Nanobody variants against a sulfur-carrier protein

The target was the sulfur-carrier protein of Candidatus Hakubella thermalkaliphila.

Target sequence: MIEVKLYAYLPNISKSRRRELKISPEEGLTVQDILVREQLPLQIARVVMVNGRRVEMDYLLKDGDEMAVFPPVAGG

Starting nanobody, numbered sequentially along the chain: QLQLVESGGGLVQAGGSMRLSCAASRNTEFEIVGWHRQAPGKQRELVAKITLDITIPADSVKGRFTISRDNTKNTVYLQMNSLKVEDTAVYYCAAYVGDDSKYYWGQGTQVTVSS

The two are predicted to dock like this:
Amino acid sequence: MIEVKLYAYLPNISKSRRRELKISPEEGLTVQDILVREQLPLQIARVVMVNGRRVEMDYLLKDGDEMAVFPPVAGG
Amino acid sequence: QLQLVESGGGLVQAGGSMRLSCAASRNTEFEIVGWHRQAPGKQRELVAKITLDITIPADSVKGRFTISRDNTKNTVYLQMNSLKVEDTAVYYCAAYVGDDSKYYWGQGTQVTVSS
């Protein structure tokens, strides 16, 4: 499973309204796919960390990844 | 409900080119669209995917296949170049529709590559 955490107010505006998501791995699954599925505006969800490192929108997620999404309060 | 219709498949010689099309039965925004294929006796596999402007080809087709989108026609294409016999499969279009939180699948189009 891929674990996704939406920080701060993001769960209040996401489609699922959930702070934590568990996503099954898929071929070609990217960080952007998760943001698009949750209907999070990319200008708001611009800081994404995977396993403690900042990644780009085209980062390919794999089984066991921990993804964190932050709003742009610190410059995004 | 929503139906996806693939077209453009057929018979082609190895080394040739072919373009597949995927169109929706109604106007709707597709957030994520992909092409998958299933050869006889094999599991269905991702061929290429497009989300907004990010494209992800499978390693087996990288450099040979290109996925693209025509926003004015709500249509997604798969351009297949340098075709090989092992590309022979039924090709399926799949799309994620955010309003439904659901993937929709087409019925498939046969691509046959002969030597």

All structures and effects on binding were computed rather than measured, with each outcome reflecting how a predicted interface was rated.

The first variant combined K49H, I54Y, I56S and D99T. In the binder's CDR2, K49 had formed a salt bridge with target D33 and a hydrogen bond to the target's G28 backbone, I54 had rested on target Q32, M57 and D58, and I56 on target T30 and L60. Binder D99 had only grazed the target. Predicted affinity was far lower than for the starting design, which remained the current lead. No reliable pose emerged, though losing both a charge pair and aliphatic packing was a plausible cause.

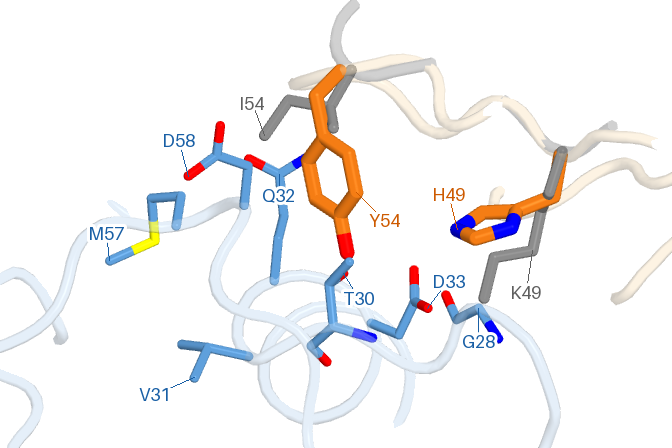
K49H and I54Y overlaid on the earlier pose near target G28, Q32, D33 and M57, with old side chains gray, new ones orange and target residues blue. Throughout, dashed lines are the polar contacts of just the one model drawn; a bond that most other predictions lack is treated as absent in the text.

Next came I32P, K49Q, Y96F and S101A. Binder I32 and K49 had both met target D33, Y96 had lain against target R37, and S101 had brushed target K15. The predicted effect was strongly negative, and the binder could not be placed with confidence. Glutamine lacks lysine's charge and proline may have distorted CDR1, but their effects could not be separated.

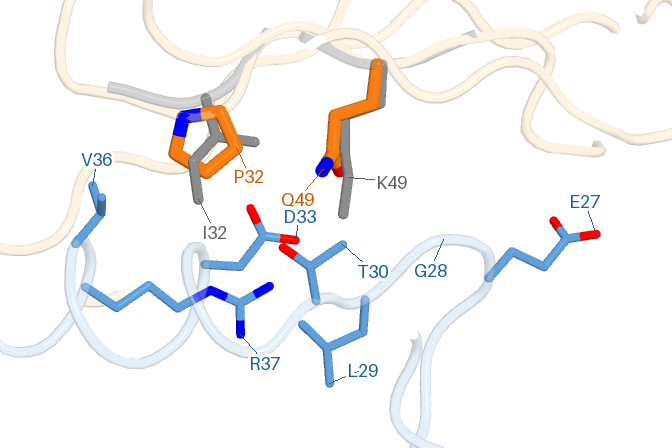
K49Q and I32P overlaid on the earlier pose, near target G28, D33 and V36.

T51Y was paired with Y103W. Binder T51 had hydrogen bonded to target D33 and, through the backbone, Q32, while touching V36. Binder Y103 had hydrogen bonded to target R37. Predicted affinity fell steeply. There was no dependable pose to inspect, but a ring may have been too large for the space that threonine filled.

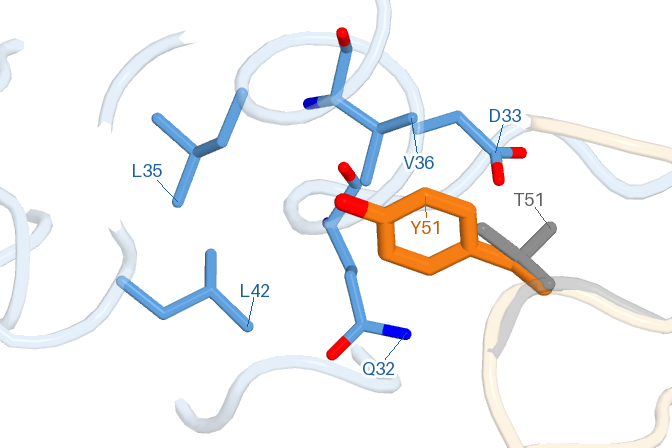
T51Y overlaid on the earlier pose, near target Q32, D33 and V36.

Another variant carried T51N, L52F, G98N and Y103L. Besides the hydrogen bonds of binder T51 and Y103, this involved L52, which had leaned on target Q32 and V36, and G98, which had a backbone hydrogen bond to target K15. The predicted effect was sharply negative. The new contacts were uncertain, though leucine could not have reproduced the tyrosine's side-chain hydrogen bonding.

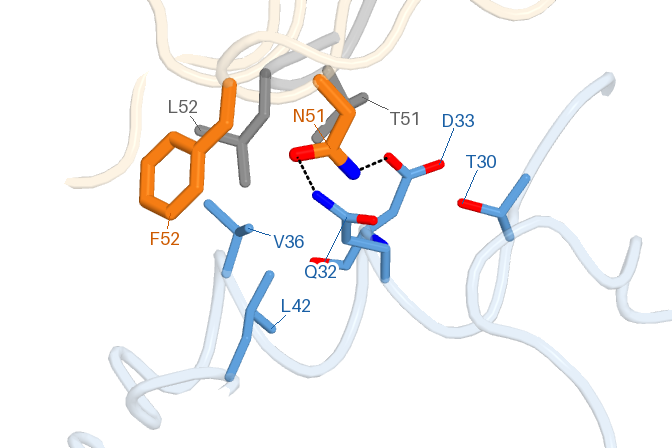
T51N and L52F with target Q32, D33 and V36.

T51K, I54N, G98Q and S101E followed. Binder T51 had bonded to target D33, I54 had covered target Q32, M57 and D58, and G98 and S101 had sat by target K15. Predicted affinity was much lower than the current lead's, with no trustworthy pose. A lysine near an aspartate can look attractive, but its length may not have suited this site, and asparagine removed a hydrophobic side chain.

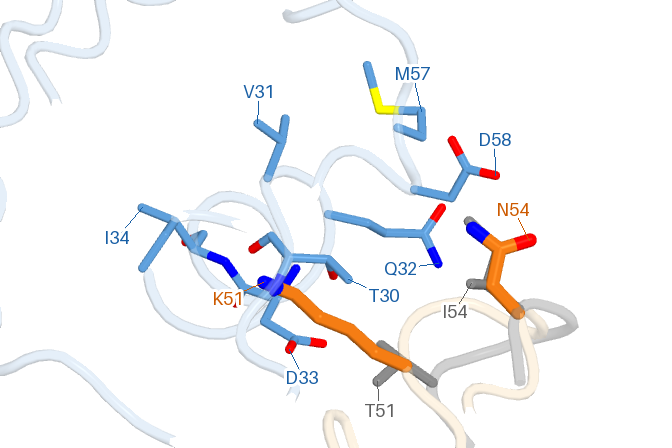
T51K and I54N overlaid on the earlier pose, near target Q32, D33, M57 and D58.

The next set was E31D, K49V, I54V and G98Q. Binder E31 had touched target V36, while K49, I54 and G98 had engaged the target around D33, M57 and K15, respectively. The predicted effect was heavily negative, and the binding mode was unresolved. A likely contributor was valine's inability to replace the lysine's salt bridge or hydrogen bond.

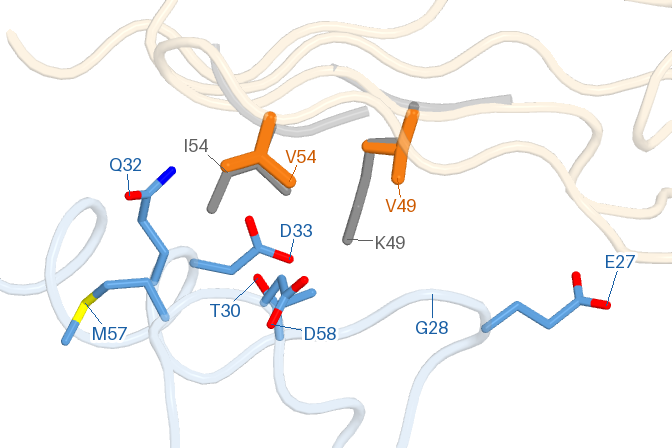
K49V and I54V overlaid on the earlier pose, near target G28, Q32, D33 and D58.

E31Y and L52I changed binder residues that had both contacted target V36, with L52 also reaching target Q32. Predicted affinity was lower. I52 kept the leucine's partners, but Y31 found no stable contact, and hydrogen bonds disappeared between binder L46, G98 and Y103 and target E27, K15 and R37, respectively. These losses away from the edits suggested that the whole binder had shifted.

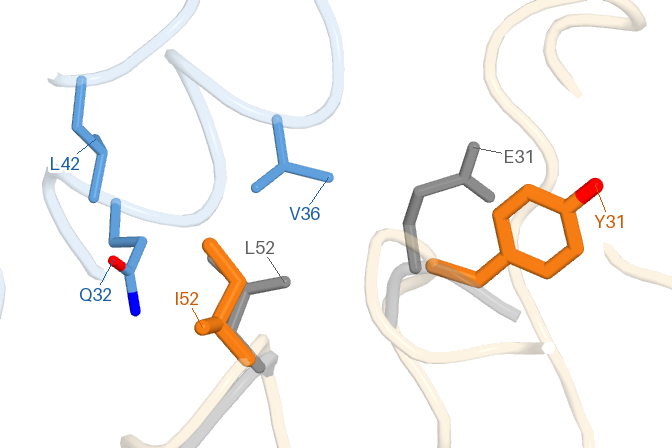
L52I and E31Y with target Q32, V36 and L42.

I56L was tried with Y96D. Binder I56 had rested on target T30 and L60, and Y96 on target R37. Predicted affinity dropped a long way, and no pose was convincing. Aspartate could in principle pair with arginine, but the broad aromatic surface may have mattered more than an opposite charge.

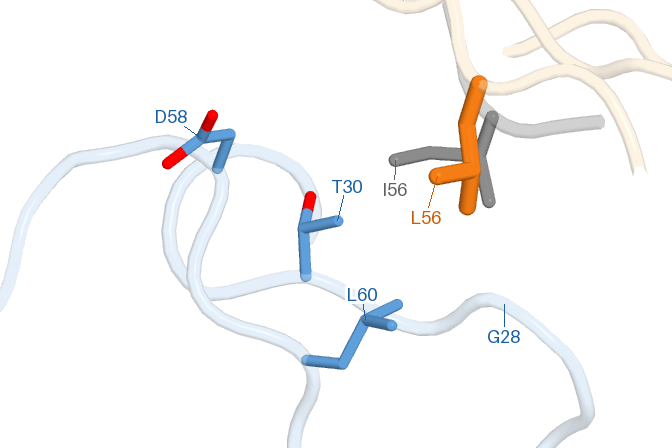
I56L with target G28, T30, D58 and L60.

Arginine was introduced through T51R, Y96R, S101R and Y103R. Binder T51 had bonded to target D33, both tyrosines had lain against target R37, and S101 had been close to target K15. The predicted effect was severely negative. Without a reliable pose the cause stayed open, although positive charges facing the target's arginine and lysine could have been repelled.

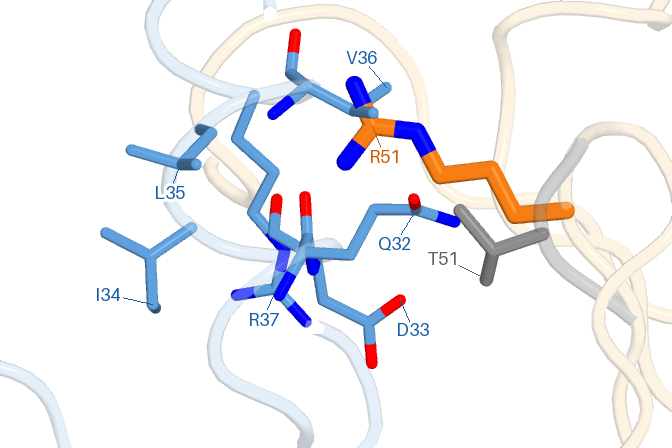
T51R overlaid on the earlier pose, near target Q32, D33, V36 and R37.

K49R and I54W replaced the binder's lysine at target G28 and D33 and its isoleucine at target Q32, M57 and D58. Predicted affinity was far lower, and the complex was poorly defined. Keeping the positive charge was not enough in this pair, perhaps because one or both larger side chains did not fit.

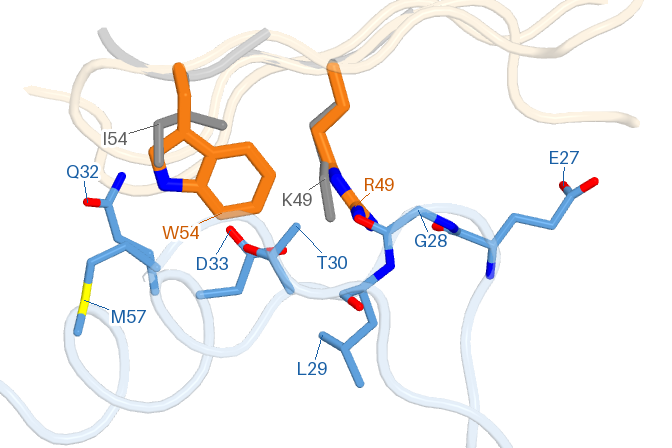
I54W and K49R overlaid on the earlier pose, near target G28, Q32, D33 and M57.

I56W and Y103F altered the binder residues that had covered target T30 and L60 and hydrogen bonded to target R37, respectively. The predicted effect was strongly negative, leaving no credible pose. Tryptophan may have crowded its site, and phenylalanine lacked the tyrosine hydroxyl. The starting design was still the current lead.

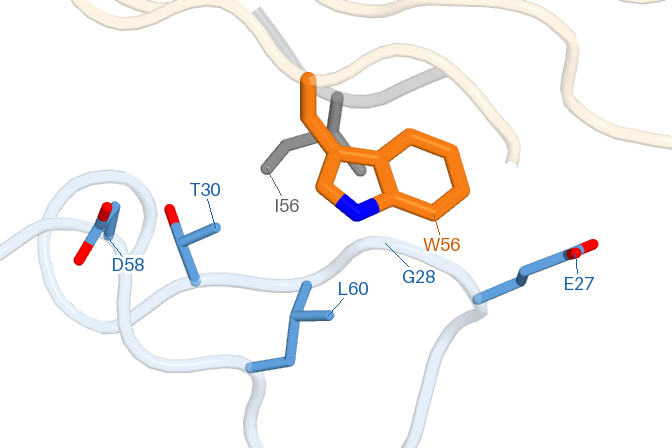
I56W with target G28, T30, D58 and L60.

E31Y, I54V, I56L and G98V came together. Binder E31 had touched target V36, the isoleucines had spanned target T30, Q32, M57, D58 and L60, and G98 had made its backbone hydrogen bond to target K15. Predicted affinity was higher, and all four edits were carried into the new current lead.

V98 gave up that bond but nestled against target K15, V36, R37 and Q39. Y31 lay on target V36, V54 on target Q32 and D58, and L56 on target G28 and L60. Elsewhere in the binder, I32 reached target V36 and Y103 gained a hydrogen bond to target E26. At target Q32, binder T51 traded its backbone bond for packing, and L52 drew away. Filling space that glycine had left empty was a plausible source of the gain, though no variant isolated it.

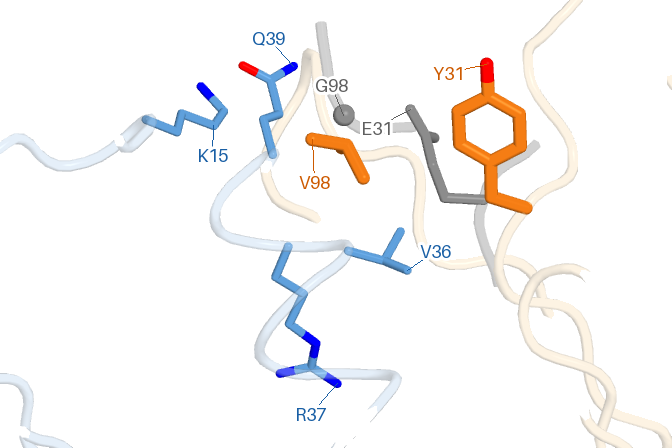
G98V and E31Y with target K15, V36, R37 and Q39.

L52G and Y96F were then made where binder L52 had contacted target V36 and Y96 had contacted target R37. The predicted effect was negative. F96 still lay against the arginine, whereas G52 only skimmed target Q32. Lost hydrophobic cover on target V36 seemed the likelier cause, although the missing hydroxyl could also have mattered.

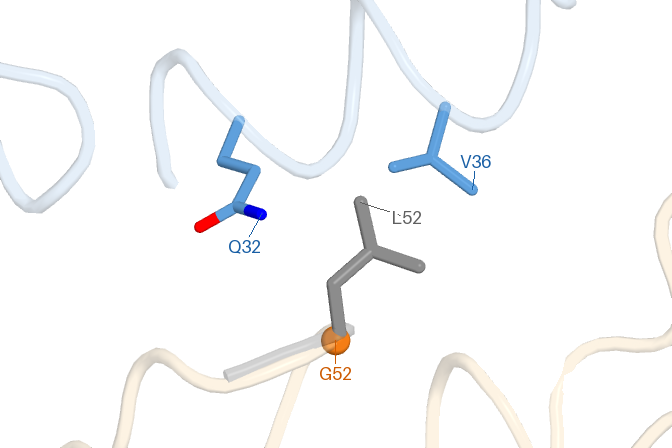
L52G with target Q32 and V36.

A further variant held I32Q, K49R, L56E and S101G. Binder I32 had touched target V36 and R37, K49 had bonded to target G28 and D33, L56 had met target G28 and L60, and S101 had grazed target K15. Predicted affinity fell far below the current lead's. The pose was uncertain, but polar replacements at hydrophobic contacts, or arginine's different shape, could have been responsible.

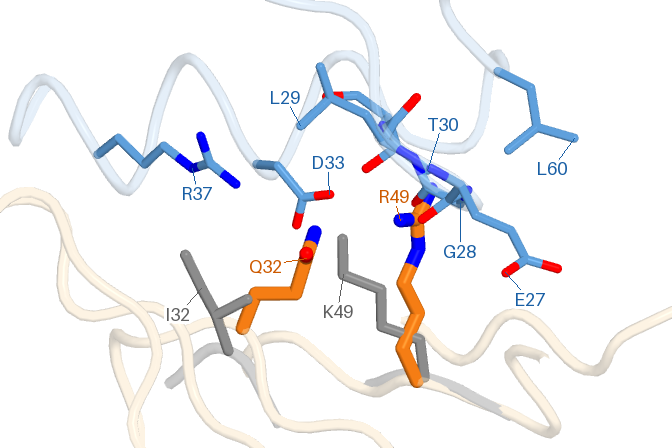
K49R and I32Q overlaid on the earlier pose, near target G28, D33 and R37.

L52A, L56V, V98I and D99Q were combined next. Binder L52 had rested on target V36, L56 on target G28 and L60, and V98 on target K15, V36, R37 and Q39, with D99 at the fringe. The predicted effect was negative. A52, V56 and Q99 made only glancing contact, while I98 regained the backbone hydrogen bond to target K15 but left R37. Shortening both CDR2 leucines may have removed too much packing.

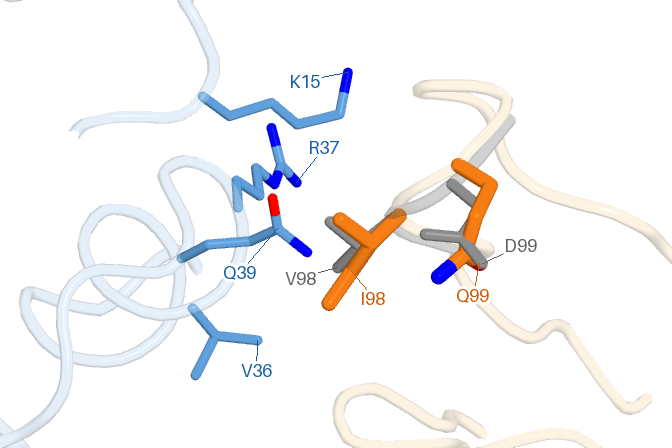
V98I and D99Q with target K15, V36, R37 and Q39.

Y31G, L56I, S101E and Y103V followed. Binder Y31 had lain on target V36 and L56 on target G28 and L60, while S101 had brushed target K15 and Y103 had hydrogen bonded to target E26. Predicted affinity was lower.

E101 formed a salt bridge with target K15, and I56 met target T30 and L60. Binder L52, V54 and D99 also gained contacts with target Q32, M57 and Q39, respectively. However, G31 and V103 made little or no contact, and binder T51 lost packing against target D33. Removing the tyrosines probably cost more than the new interactions returned.

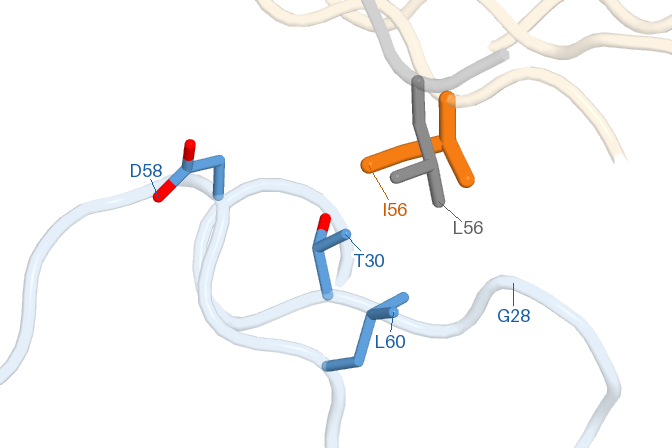
L56I with target G28, T30, D58 and L60.

L56V was paired with K102R. Binder L56 had touched target G28 and L60, whereas K102 had no consistent partner. The predicted effect was positive, and this variant became the current lead. V56 retained only the contact with target L60, and R102 had no stable partner either, so the contacts did not explain the gain.

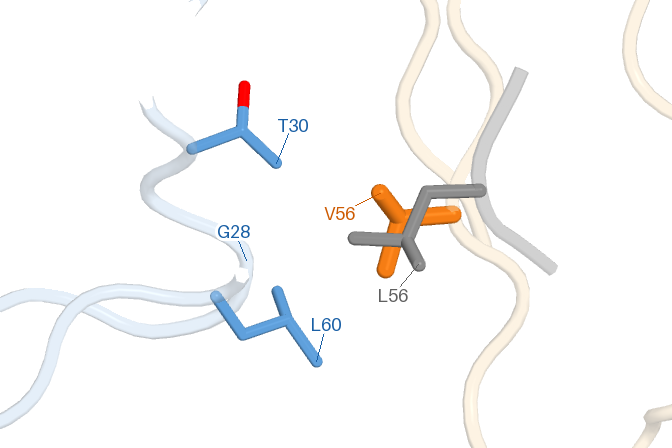
L56V with target G28, T30 and L60.

That variant was the best overall, differing from the start by E31Y, I54V, I56V, G98V and K102R. Its predicted affinity was far higher than the starting design's, and its interface was modelled with moderate confidence.

Final sequence: QLQLVESGGGLVQAGGSMRLSCAASRNTEFYIVGWHRQAPGKQRELVAKITLDVTVPADSVKGRFTISRDNTKNTVYLQMNSLKVEDTAVYYCAAYVVDDSRYYWGQGTQVTVSS

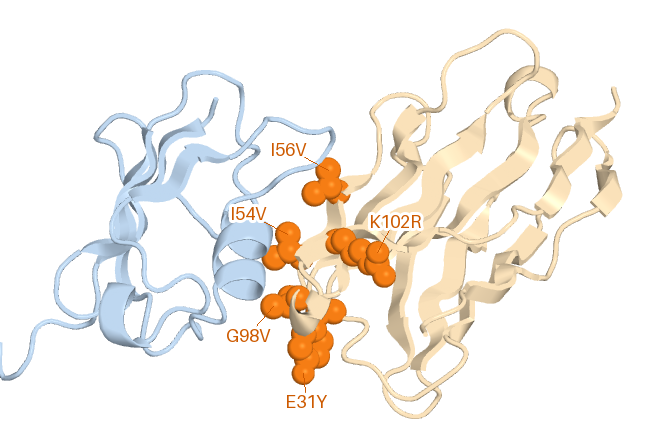
The whole final complex, with the target pale blue, the binder pale orange and side chains that differ from the start as orange spheres.

Overall, the predictions favored a polar center in CDR2: lysine at binder position 49, which ended in salt bridges with target E26 and D33 despite lying near the like charge of R37, and a compact threonine at binder position 51, hydrogen bonded to target D33. Every variant that replaced either had far lower predicted affinity, although each carried other edits too. Binder L46, never edited, added a backbone hydrogen bond to target E27.

Around that center, the predictions favored hydrophobic cover for target V36 from binder Y31, I32, L52 and V98, with modest aliphatic side chains at binder positions 54 and 56 facing target Q32, D58 and L60. Tyrosines suited binder positions 96 and 103, the former packing against target R37 and the latter hydrogen bonding to target E26 and R37. Since edits always came in groups, the warnings were inferences: the predictions disfavored bulky rings in CDR2, polar residues at binder positions 54 and 56, trimming L52 to glycine or alanine, and exchanging the CDR3 contact tyrosines for charged or aliphatic side chains.